# Side-chain swaps in a minibinder against Rv0637

The target was the UPF0336 protein Rv0637 from Mycobacterium tuberculosis, and the starting design was a 65-residue minibinder. All structures and binding outcomes here are computed predictions, with no affinity measurements behind them.

Target sequence: MALKTDIRGMIWRYPDYFIVGREQCREFARAVKCDHPAFFSEEAAADLGYDALVAPLTFVTILAKYVQLDFFRHVDVGMETMQIVQVDQRFVFHKPVLAGDKLWARMDIHSVDERFGADIVVTRNLCTNDDGELVMEAYTTLMGQQGDGSARLKWDKESGQVIRTA

Starting design: GRRIVELVTVSDEDLRVVDIRFVPMEELGDLVEVVEDPDEPNTVYHRDRNNPRGRASLFPVIDEN

Computed backbone of the complex, before any changes:
Amino acid sequence: MALKTDIRGMIWRYPDYFIVGREQCREFARAVKCDHPAFFSEEAAADLGYDALVAPLTFVTILAKYVQLDFFRHVDVGMETMQIVQVDQRFVFHKPVLAGDKLWARMDIHSVDERFGADIVVTRNLCTNDDGELVMEAYTTLMGQQGDGSARLKWDKESGQVIRTA
Amino acid sequence: GRRIVELVTVSDEDLRVVDIRFVPMEELGDLVEVVEDPDEPNTVYHRDRNNPRGRASLFPVIDEN
Repeated sequence: MALKTDIRGMIWRYPDYFIVGREQCREFARAVKCDHPAFFSEEAAADLGYDALVAPLTFVTILAKYVQLDFFRHVDVGMETMQIVQVDQRFVFHKPVLAGDKLWARMDIHSVDERFGADIVVTRNLCTNDDGELVMEAYTTLMGQQGDGSARLKWDKESGQVIRTA
Repeated sequence: GRRIVELVTVSDEDLRVVDIRFVPMEELGDLVEVVEDPDEPNTVYHRDRNNPRGRASLFPVIDEN
């Protein structure tokens, strides 16, 4: 089944910035059991040459989620009746992400395809700092099929969130 | 609410889903590892520790239950 809107080549600029929270990073590091001291101690981060705590490498998945959900809240691809699964994530780092960083995100629809009876969308998020430097890229692959009413996840357009319902 | 993550594992060769689980965020470290791509500089992804022939994807969700 094709998407309701042809999104190929669309560019989406997230309308706000993200501050990399010091305590968010520490909570994430504890949750995923990243135990390197640079995630928890400015002294340890300074020993590696960084001016602040180092964000765990996969912490940025949270940022990518916000940008993607914002896009789908504003561009109706027919998600409310679809089963959607995120099936791949890759992160390319040009600079480390540090606590306190102010990041801006620009997403583009990197590819749209139909495979395996599903729509396959790859989004690319380019994140820049206030100096205009590229910090990281996040590639996310989403697979969507028309749902049959049995889905355990629902897209809530009003809140812009994916909710587990059962 | 508790922070829940949808953990999806797909095969390395295609997008065939081999596992989907809802797990507490606090358990992720036991379930996934961060892996550097051997062919792409500075590129990382997740591997499911219980499904080593596939890549993992994480999507935080809100749990209404």

In the starting model, the binder's fourth strand and the loop before it formed backbone hydrogen bonds with target Phe91 and Phe93. Binder Val8, Val10 and Leu15 covered a hydrophobic patch made of target Val85, Val87, Ile120 and Met143, while the binder's helix lay against target Val32 and Lys33. Its long C-terminal loop passed target Gln86 and Lys65, then ran alongside target Gln161 to Arg164. This design was the first running best, and each new design was built on the running best and compared with it.

1. Summary for Val10Asp, Arg55Trp and Ser57Asn: a large predicted setback. Binder Val10 had rested on target Val87, Arg55 had paired with target Asp88, and Ser57 had hydrogen-bonded to target Gln86. The new binder could not be placed reliably. A charge on the hydrophobic patch and a lost salt bridge were plausible causes, but could not be separated.

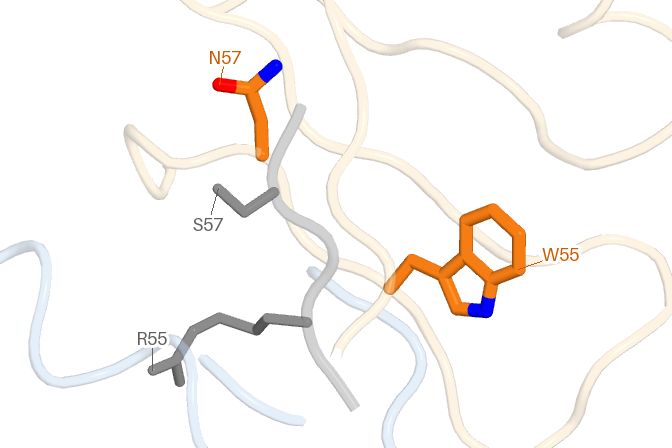
Ser57Asn and Arg55Trp with the old binder overlaid on the new pose, old side chains gray and new ones orange; target residues, otherwise blue, are too distant to appear. In every panel, a dashed line is a polar contact in that particular model; some don't hold up in repeat predictions, and the text doesn't count them.

2. Glu6Tyr and Met25Leu likely left complex formation about the same, according to the prediction. Binder Glu6 had only grazed target Leu153, whereas tyrosine lay against target Val85, Ala151 and Leu153. Binder Leu25 settled on target Ala31. However, binder Val8 lost target Val85, so the design may simply have traded contacts. Neither swap was kept.

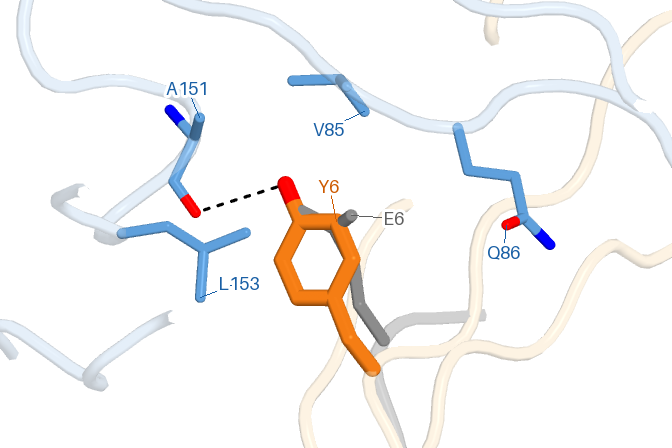
Glu6Tyr with target Val85, Gln86, Ala151 and Leu153.

3. Following Asp30Trp and Asn42Phe, the modelled complex showed impaired binding. Tryptophan still touched target Lys33 but could not replace the aspartate's salt bridge, a possible reason for the decline. Binder position 42 kept its backbone hydrogen bond to target Phe93, and the new ring added no steady contact.

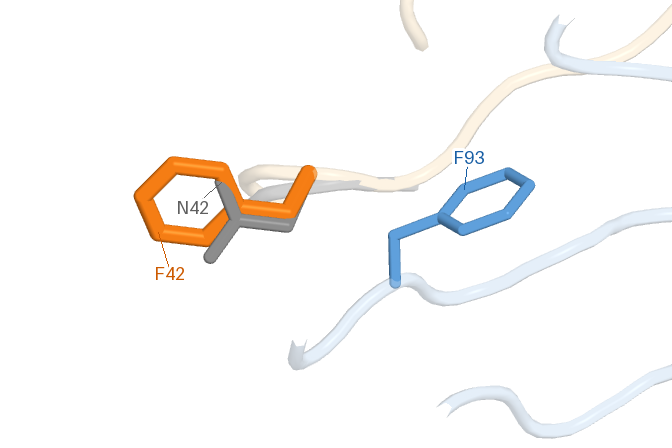
Asn42Phe beside target Phe93.

4. Summary for Glu27Tyr, Pro60Glu and Ile62Met: a predicted improvement. In the binder's terminal loop, Glu60 formed a salt bridge with target Lys65, replacing proline's packing and backbone hydrogen bond. Binder Met62 preserved its backbone bonds and also reached target Ile163, while Tyr27 only brushed target Ala31. The loop contacts offered the likelier explanation, and this design became the running best.

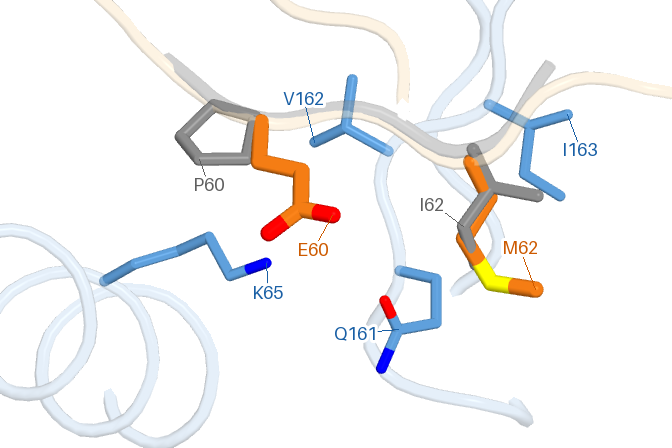
Ile62Met and Pro60Glu with target Lys65 and Gln161 to Ile163.

5. Val5Ile, Leu15Gly and Glu60Pro were predicted to disfavor complex formation. Binder Leu15 had reached from its loop to target Val87, Ile120 and Met143, which glycine had no side chain to cover. Proline gave up the salt bridge to target Lys65, and Ile5 scarcely met target Arg164. Either loss could have mattered, and design 4 remained the running best.

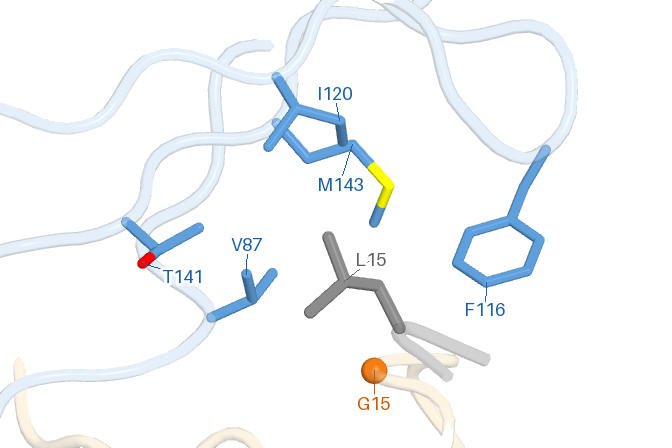
Leu15Gly with target Val87, Phe116, Ile120, Thr141 and Met143.

6. Following Phe22Glu, Val44Trp and Met62Ser, the complex showed weaker predicted binding. On the binder's second strand, Glu22 made salt bridges with target Arg152 and Arg164 but surrendered the ring's packing against them and target Leu153. Binder Trp44 lost packing with target Phe91, and Ser62 lost the backbone bonds to target Val162 and Arg164. The new charge pairs apparently could not compensate.

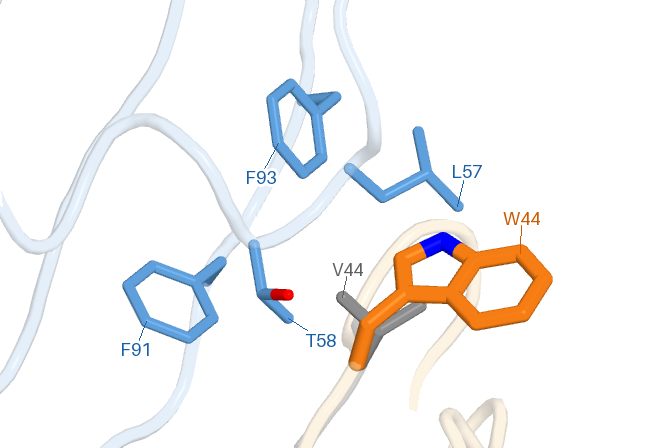
Val44Trp with target Leu57, Thr58, Phe91 and Phe93.

7. Summary for Val8Tyr, Gly29Tyr and Met62Tyr: a large computed setback. No dependable arrangement of the complex emerged. Previously, binder Val8 had touched target Val85 and Val87, Gly29 had bonded to the backbone of target Ala31, and Met62 had lain along target Gln161 to Arg164. Bulky rings may have crowded any of these close approaches.

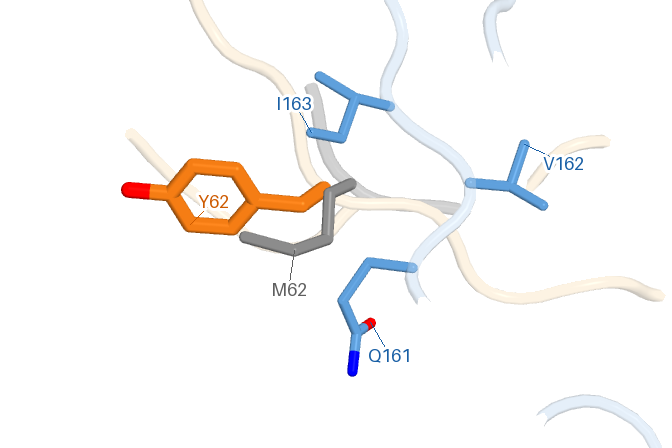
Met62Tyr with target Gln161, Val162 and Ile163.

8. Tyr45Asp and Glu64Gln likely disfavored complex formation, as modelled. Binder Asp45, on the fourth strand, stayed against target Arg90 and added a salt bridge, while Gln64 firmed up a faint contact with target Ile163. Elsewhere, binder Phe59 lost target Leu69. The contacts at the swapped positions did not explain the decline.

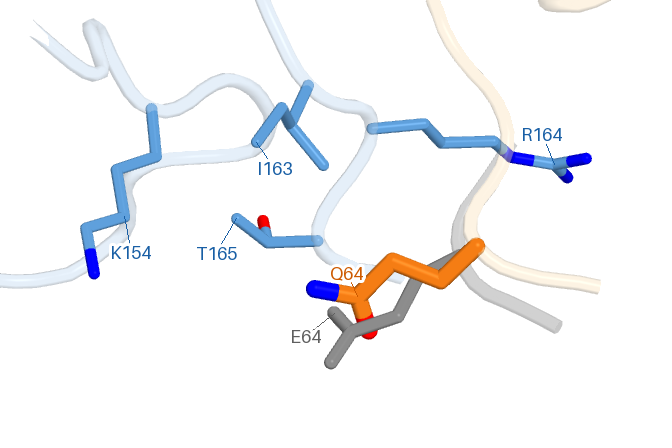
Glu64Gln with target Lys154, Ile163, Arg164 and Thr165.

9. Following Met25Leu and Met62Ile, predicted binding was essentially unchanged. Leucine touched target Ala31 as methionine had, and isoleucine retained both the packing with target Gln161 and Ile163 and the neighboring backbone bonds. These similarly sized hydrophobic residues seemed interchangeable here, and design 4 stayed the running best.

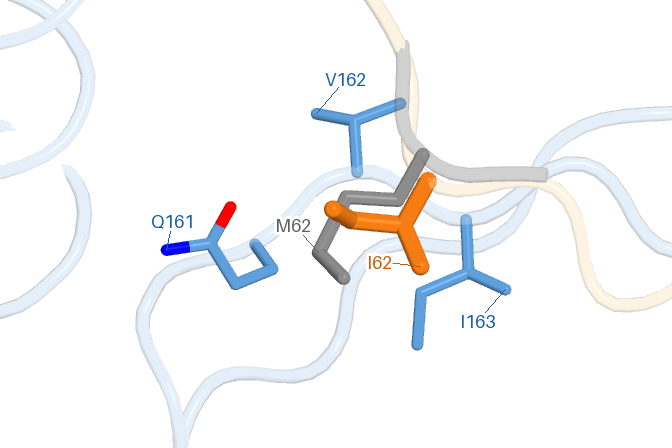
Met62Ile with target Gln161, Val162 and Ile163.

10. Summary for Met25Ala, Tyr27Asp and Glu60Pro: a large predicted setback. In the binder's helix, the short Ala25 hardly reached target Ala31, and position 27 remained marginal. Proline removed the salt bridge to target Lys65, and binder Arg3 lost its own to target Glu27. Several weakened contacts may have added up.

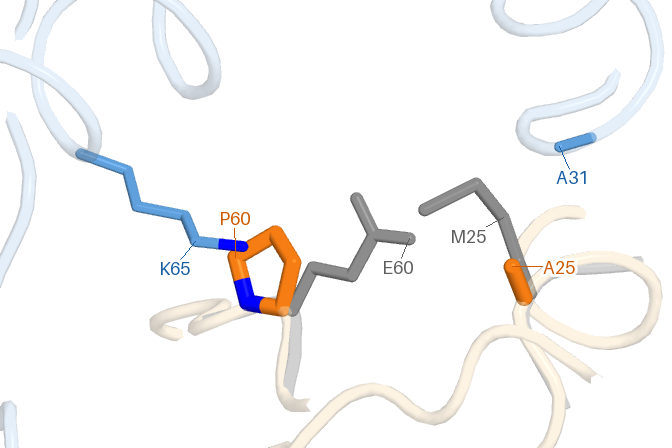
Glu60Pro and Met25Ala with target Lys65 and Ala31.

11. Gly29Ser, Tyr45Glu and Phe59Glu were predicted to disfavor complex formation strongly. Binder Phe59 had nestled among target Lys65, Leu69, Gln86 and Val162, Tyr45 had leaned on target Arg90, and Gly29 had bonded to target Ala31. Exchanging two packed rings for charges may have been costly, but the new pose was too uncertain to interpret.

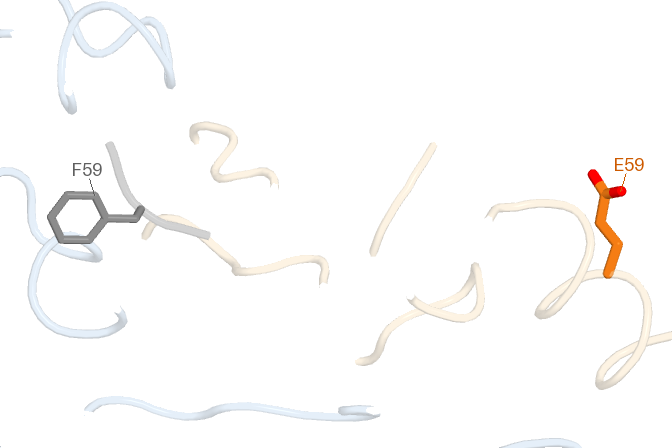
Phe59Glu with the old binder overlaid on the new pose and no target residue near enough to show.

12. Following Val10Trp and Glu60Asp, the modelled complex showed greatly impaired binding. On the binder's first strand, tryptophan kept target Val87 and reached target Met143, but binder Leu15 lost both that methionine and target Ile120. Aspartate preserved the salt bridge to target Lys65. The large ring may have displaced Leu15, although the shorter acid could also have contributed.

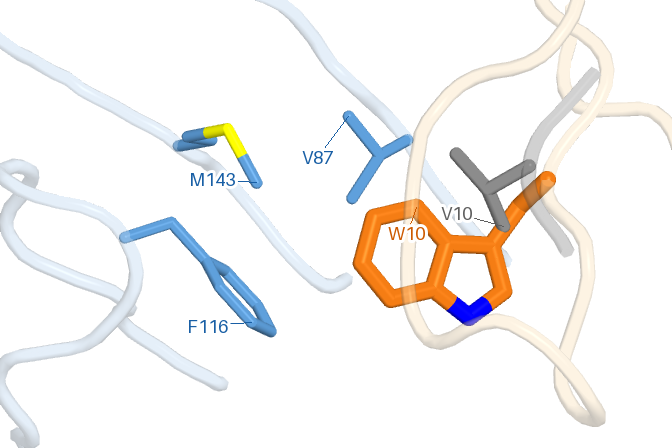
Val10Trp with target Val87, Phe116 and Met143.

13. Summary for Ile20Gln and Met62Ile: a computed improvement. On the binder's second strand, Gln20 largely withdrew from target Val85, while Ile62 reproduced methionine's contacts. Binder Glu60 now held target Lys65 through a backbone hydrogen bond instead of a salt bridge. Met62Ile had been part of the neutral design 9, which pointed toward Gln20, though the contacts gave no clear reason. This design became the running best.

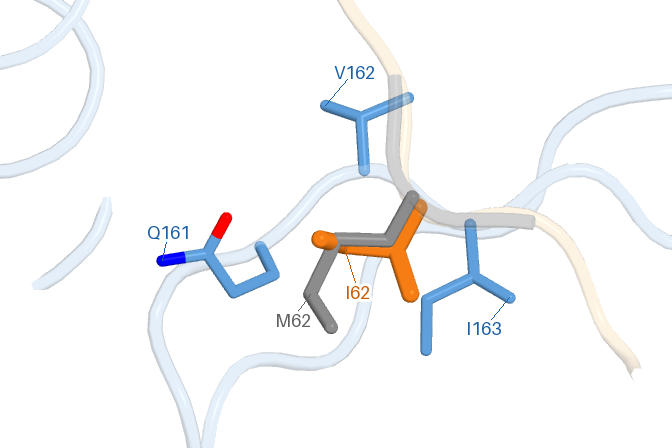
Met62Ile alongside target Gln161, Val162 and Ile163.

14. Met25Leu, Asp48Phe and Glu60Pro strongly disfavored complex formation in the prediction. Binder Leu25 kept target Ala31, position 48 made no lasting target contact, and Pro60 retained the backbone bond to target Lys65. Farther away, binder Arg3, Val8 and Leu15 lost contacts. Proline's rigidity may have shifted how the binder sat, but the local contacts revealed little.

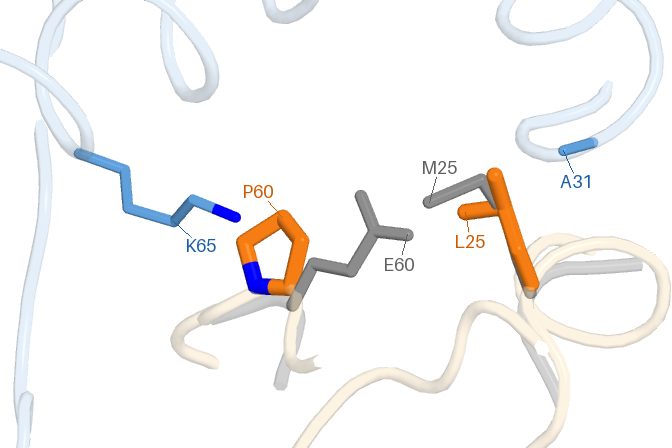
Glu60Pro and Met25Leu with target Lys65 and Ala31.

15. Following Met25Phe, Thr43Trp and Ser57Thr, the complex showed poorer predicted binding. Binder Phe25 added target Glu27 and Phe28, and Trp43 added target Arg90 and Tyr139. Binder Thr57 bonded to the backbone of target Gln86 instead of its side chain, and Val44 lost packing with target Phe91. The larger residues may have spread across the surface at the expense of the existing fit.

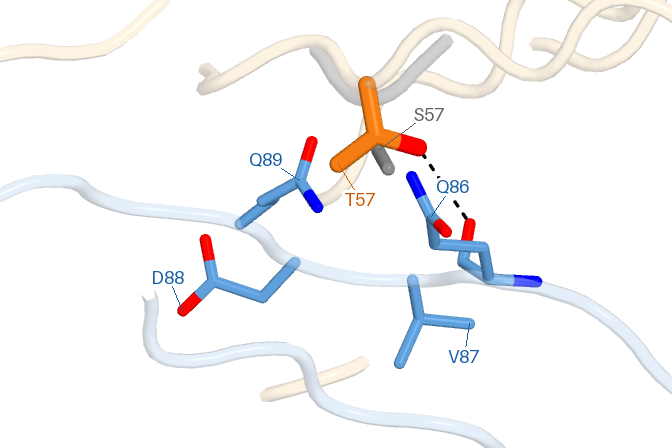
Ser57Thr with target Gln86, Val87, Asp88 and Gln89.

16. Summary for Met25Leu, Tyr27Glu and Asp48Phe: a predicted improvement. Binder Leu25 now touched target Glu27 as well as Ala31, while binder positions 27 and 48 had no stable target contact before or after. Design 14 had shared two of these swaps, so the gap between the designs lay in having glutamate at binder position 27, position 60 or both. This design became the running best.

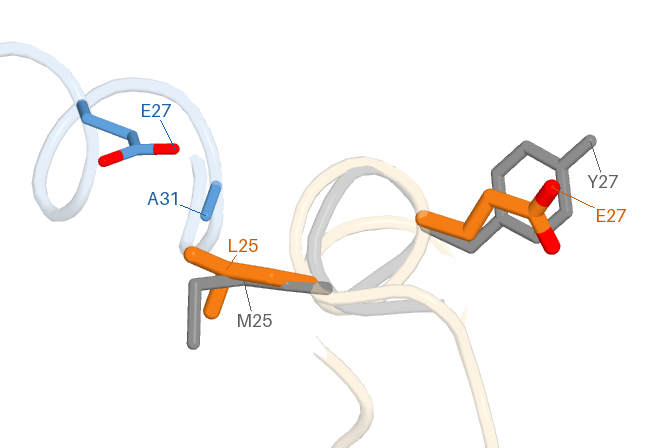
Binder swaps Met25Leu and Tyr27Glu with target Glu27 and Ala31.

17. Gly54Leu, Glu60Pro and Asn65Asp were expected to disfavor complex formation sharply. Binder position 54 stayed out of the interface, and Asp65 lost faint contacts with the target's C terminus. Proline again lay against target Lys65, while binder Val10 and Leu15 lost contacts around the hydrophobic patch. Removing a glycine and adding a proline may have restricted the terminal loop unfavorably.

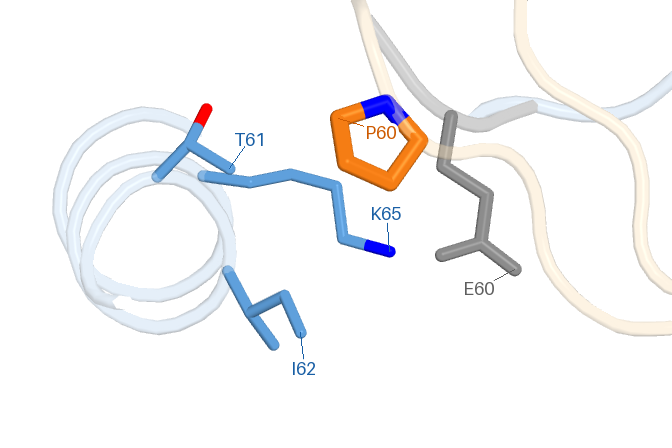
Glu60Pro with target Thr61, Ile62 and Lys65.

18. Following Glu13Tyr, Thr43Trp and Val44Phe, computed binding was much weaker. Binder position 13 still only skimmed target Phe116. On the fourth strand, Trp43 added target Val92 and Tyr139, but Phe44 lost valine's packing with target Phe91 despite keeping the backbone bond. As in designs 6 and 15, large rings seemed a poor fit at these paired strands.

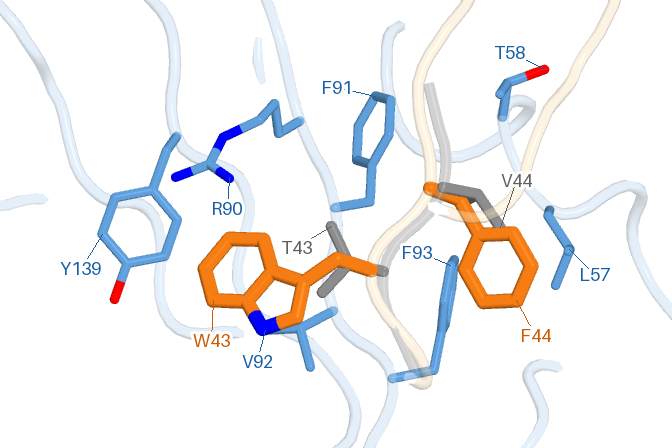
Val44Phe and Thr43Trp with target Leu57, Thr58, Arg90 to Phe93 and Tyr139.

19. Summary for Leu15Gly, Arg21Glu and Ile62Val: a large predicted setback. Glycine gave up leucine's packing against target Arg115, Phe116 and Ile120. Binder Val62 kept isoleucine's contacts, and position 21 had no regular partner on the target. Losing the leucine was the most plausible cause, echoing design 5, and the swaps were not kept.

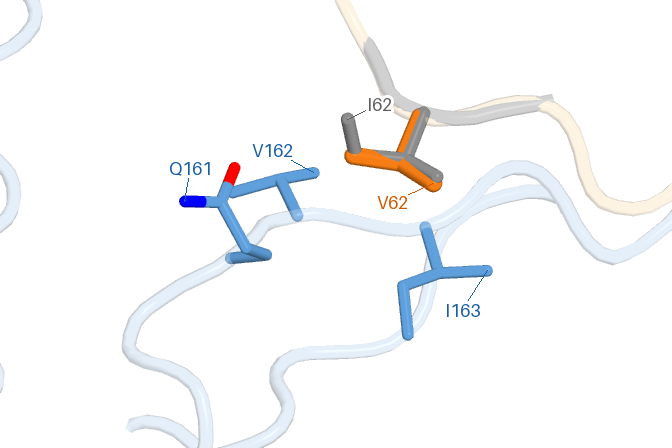
Ile62Val with target Gln161, Val162 and Ile163.

The best design overall was design 16, which had a confidently modelled interface and was predicted to bind far better than the start. It carried Ile20Gln, Met25Leu, Asp48Phe and Pro60Glu, with binder positions 27 and 62 back at their original residues.

Final design: GRRIVELVTVSDEDLRVVDQRFVPLEELGDLVEVVEDPDEPNTVYHRFRNNPRGRASLFEVIDEN

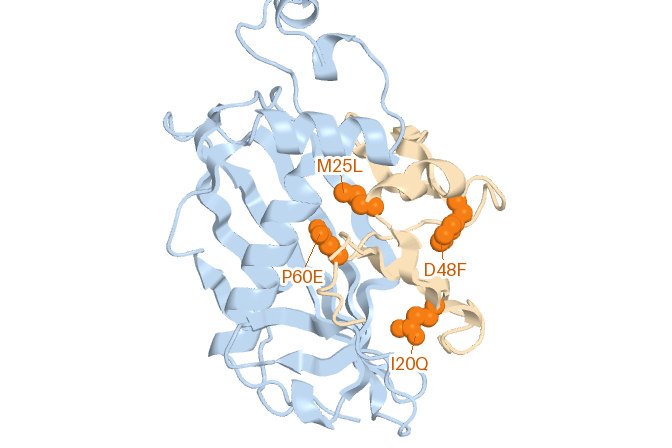
The final complex, with the target pale blue, the binder pale orange and side chains that differ from the start as orange spheres.

Against this target, the predictions favored backbone pairing supported by moderately sized side chains. Binder Asn42 and Val44 paired with target Phe93 and Phe91, while isoleucine or methionine at binder position 62 paired with target Val162 and Arg164. Aliphatic residues at binder positions 8, 10 and 15 covered the patch around target Val85, Val87 and Ile120, and leucine or methionine at position 25 suited target Ala31. Binder Phe22, Tyr45 and Phe59 laid their rings against target arginine or lysine side chains.

The favored polar contacts joined binder Arg3, Asp30, Arg55 and Asp63 to target Glu27, Lys33, Asp88 and Arg164, respectively, and binder His46 and Ser57 to target Thr58 and Gln86. Glutamate at binder position 60 appeared in every improved design, even when its salt bridge was absent. Binder Gln20 and Phe48 accompanied gains without a clear side-chain role.

The predictions disfavored designs with glycine at binder position 15, proline restored at 60, bulky rings at 8, 10, 29, 43 or 44, or acids replacing the interface aromatics, even where a new salt bridge formed. Because the swaps always came in groups, each of these preferences remains an inference.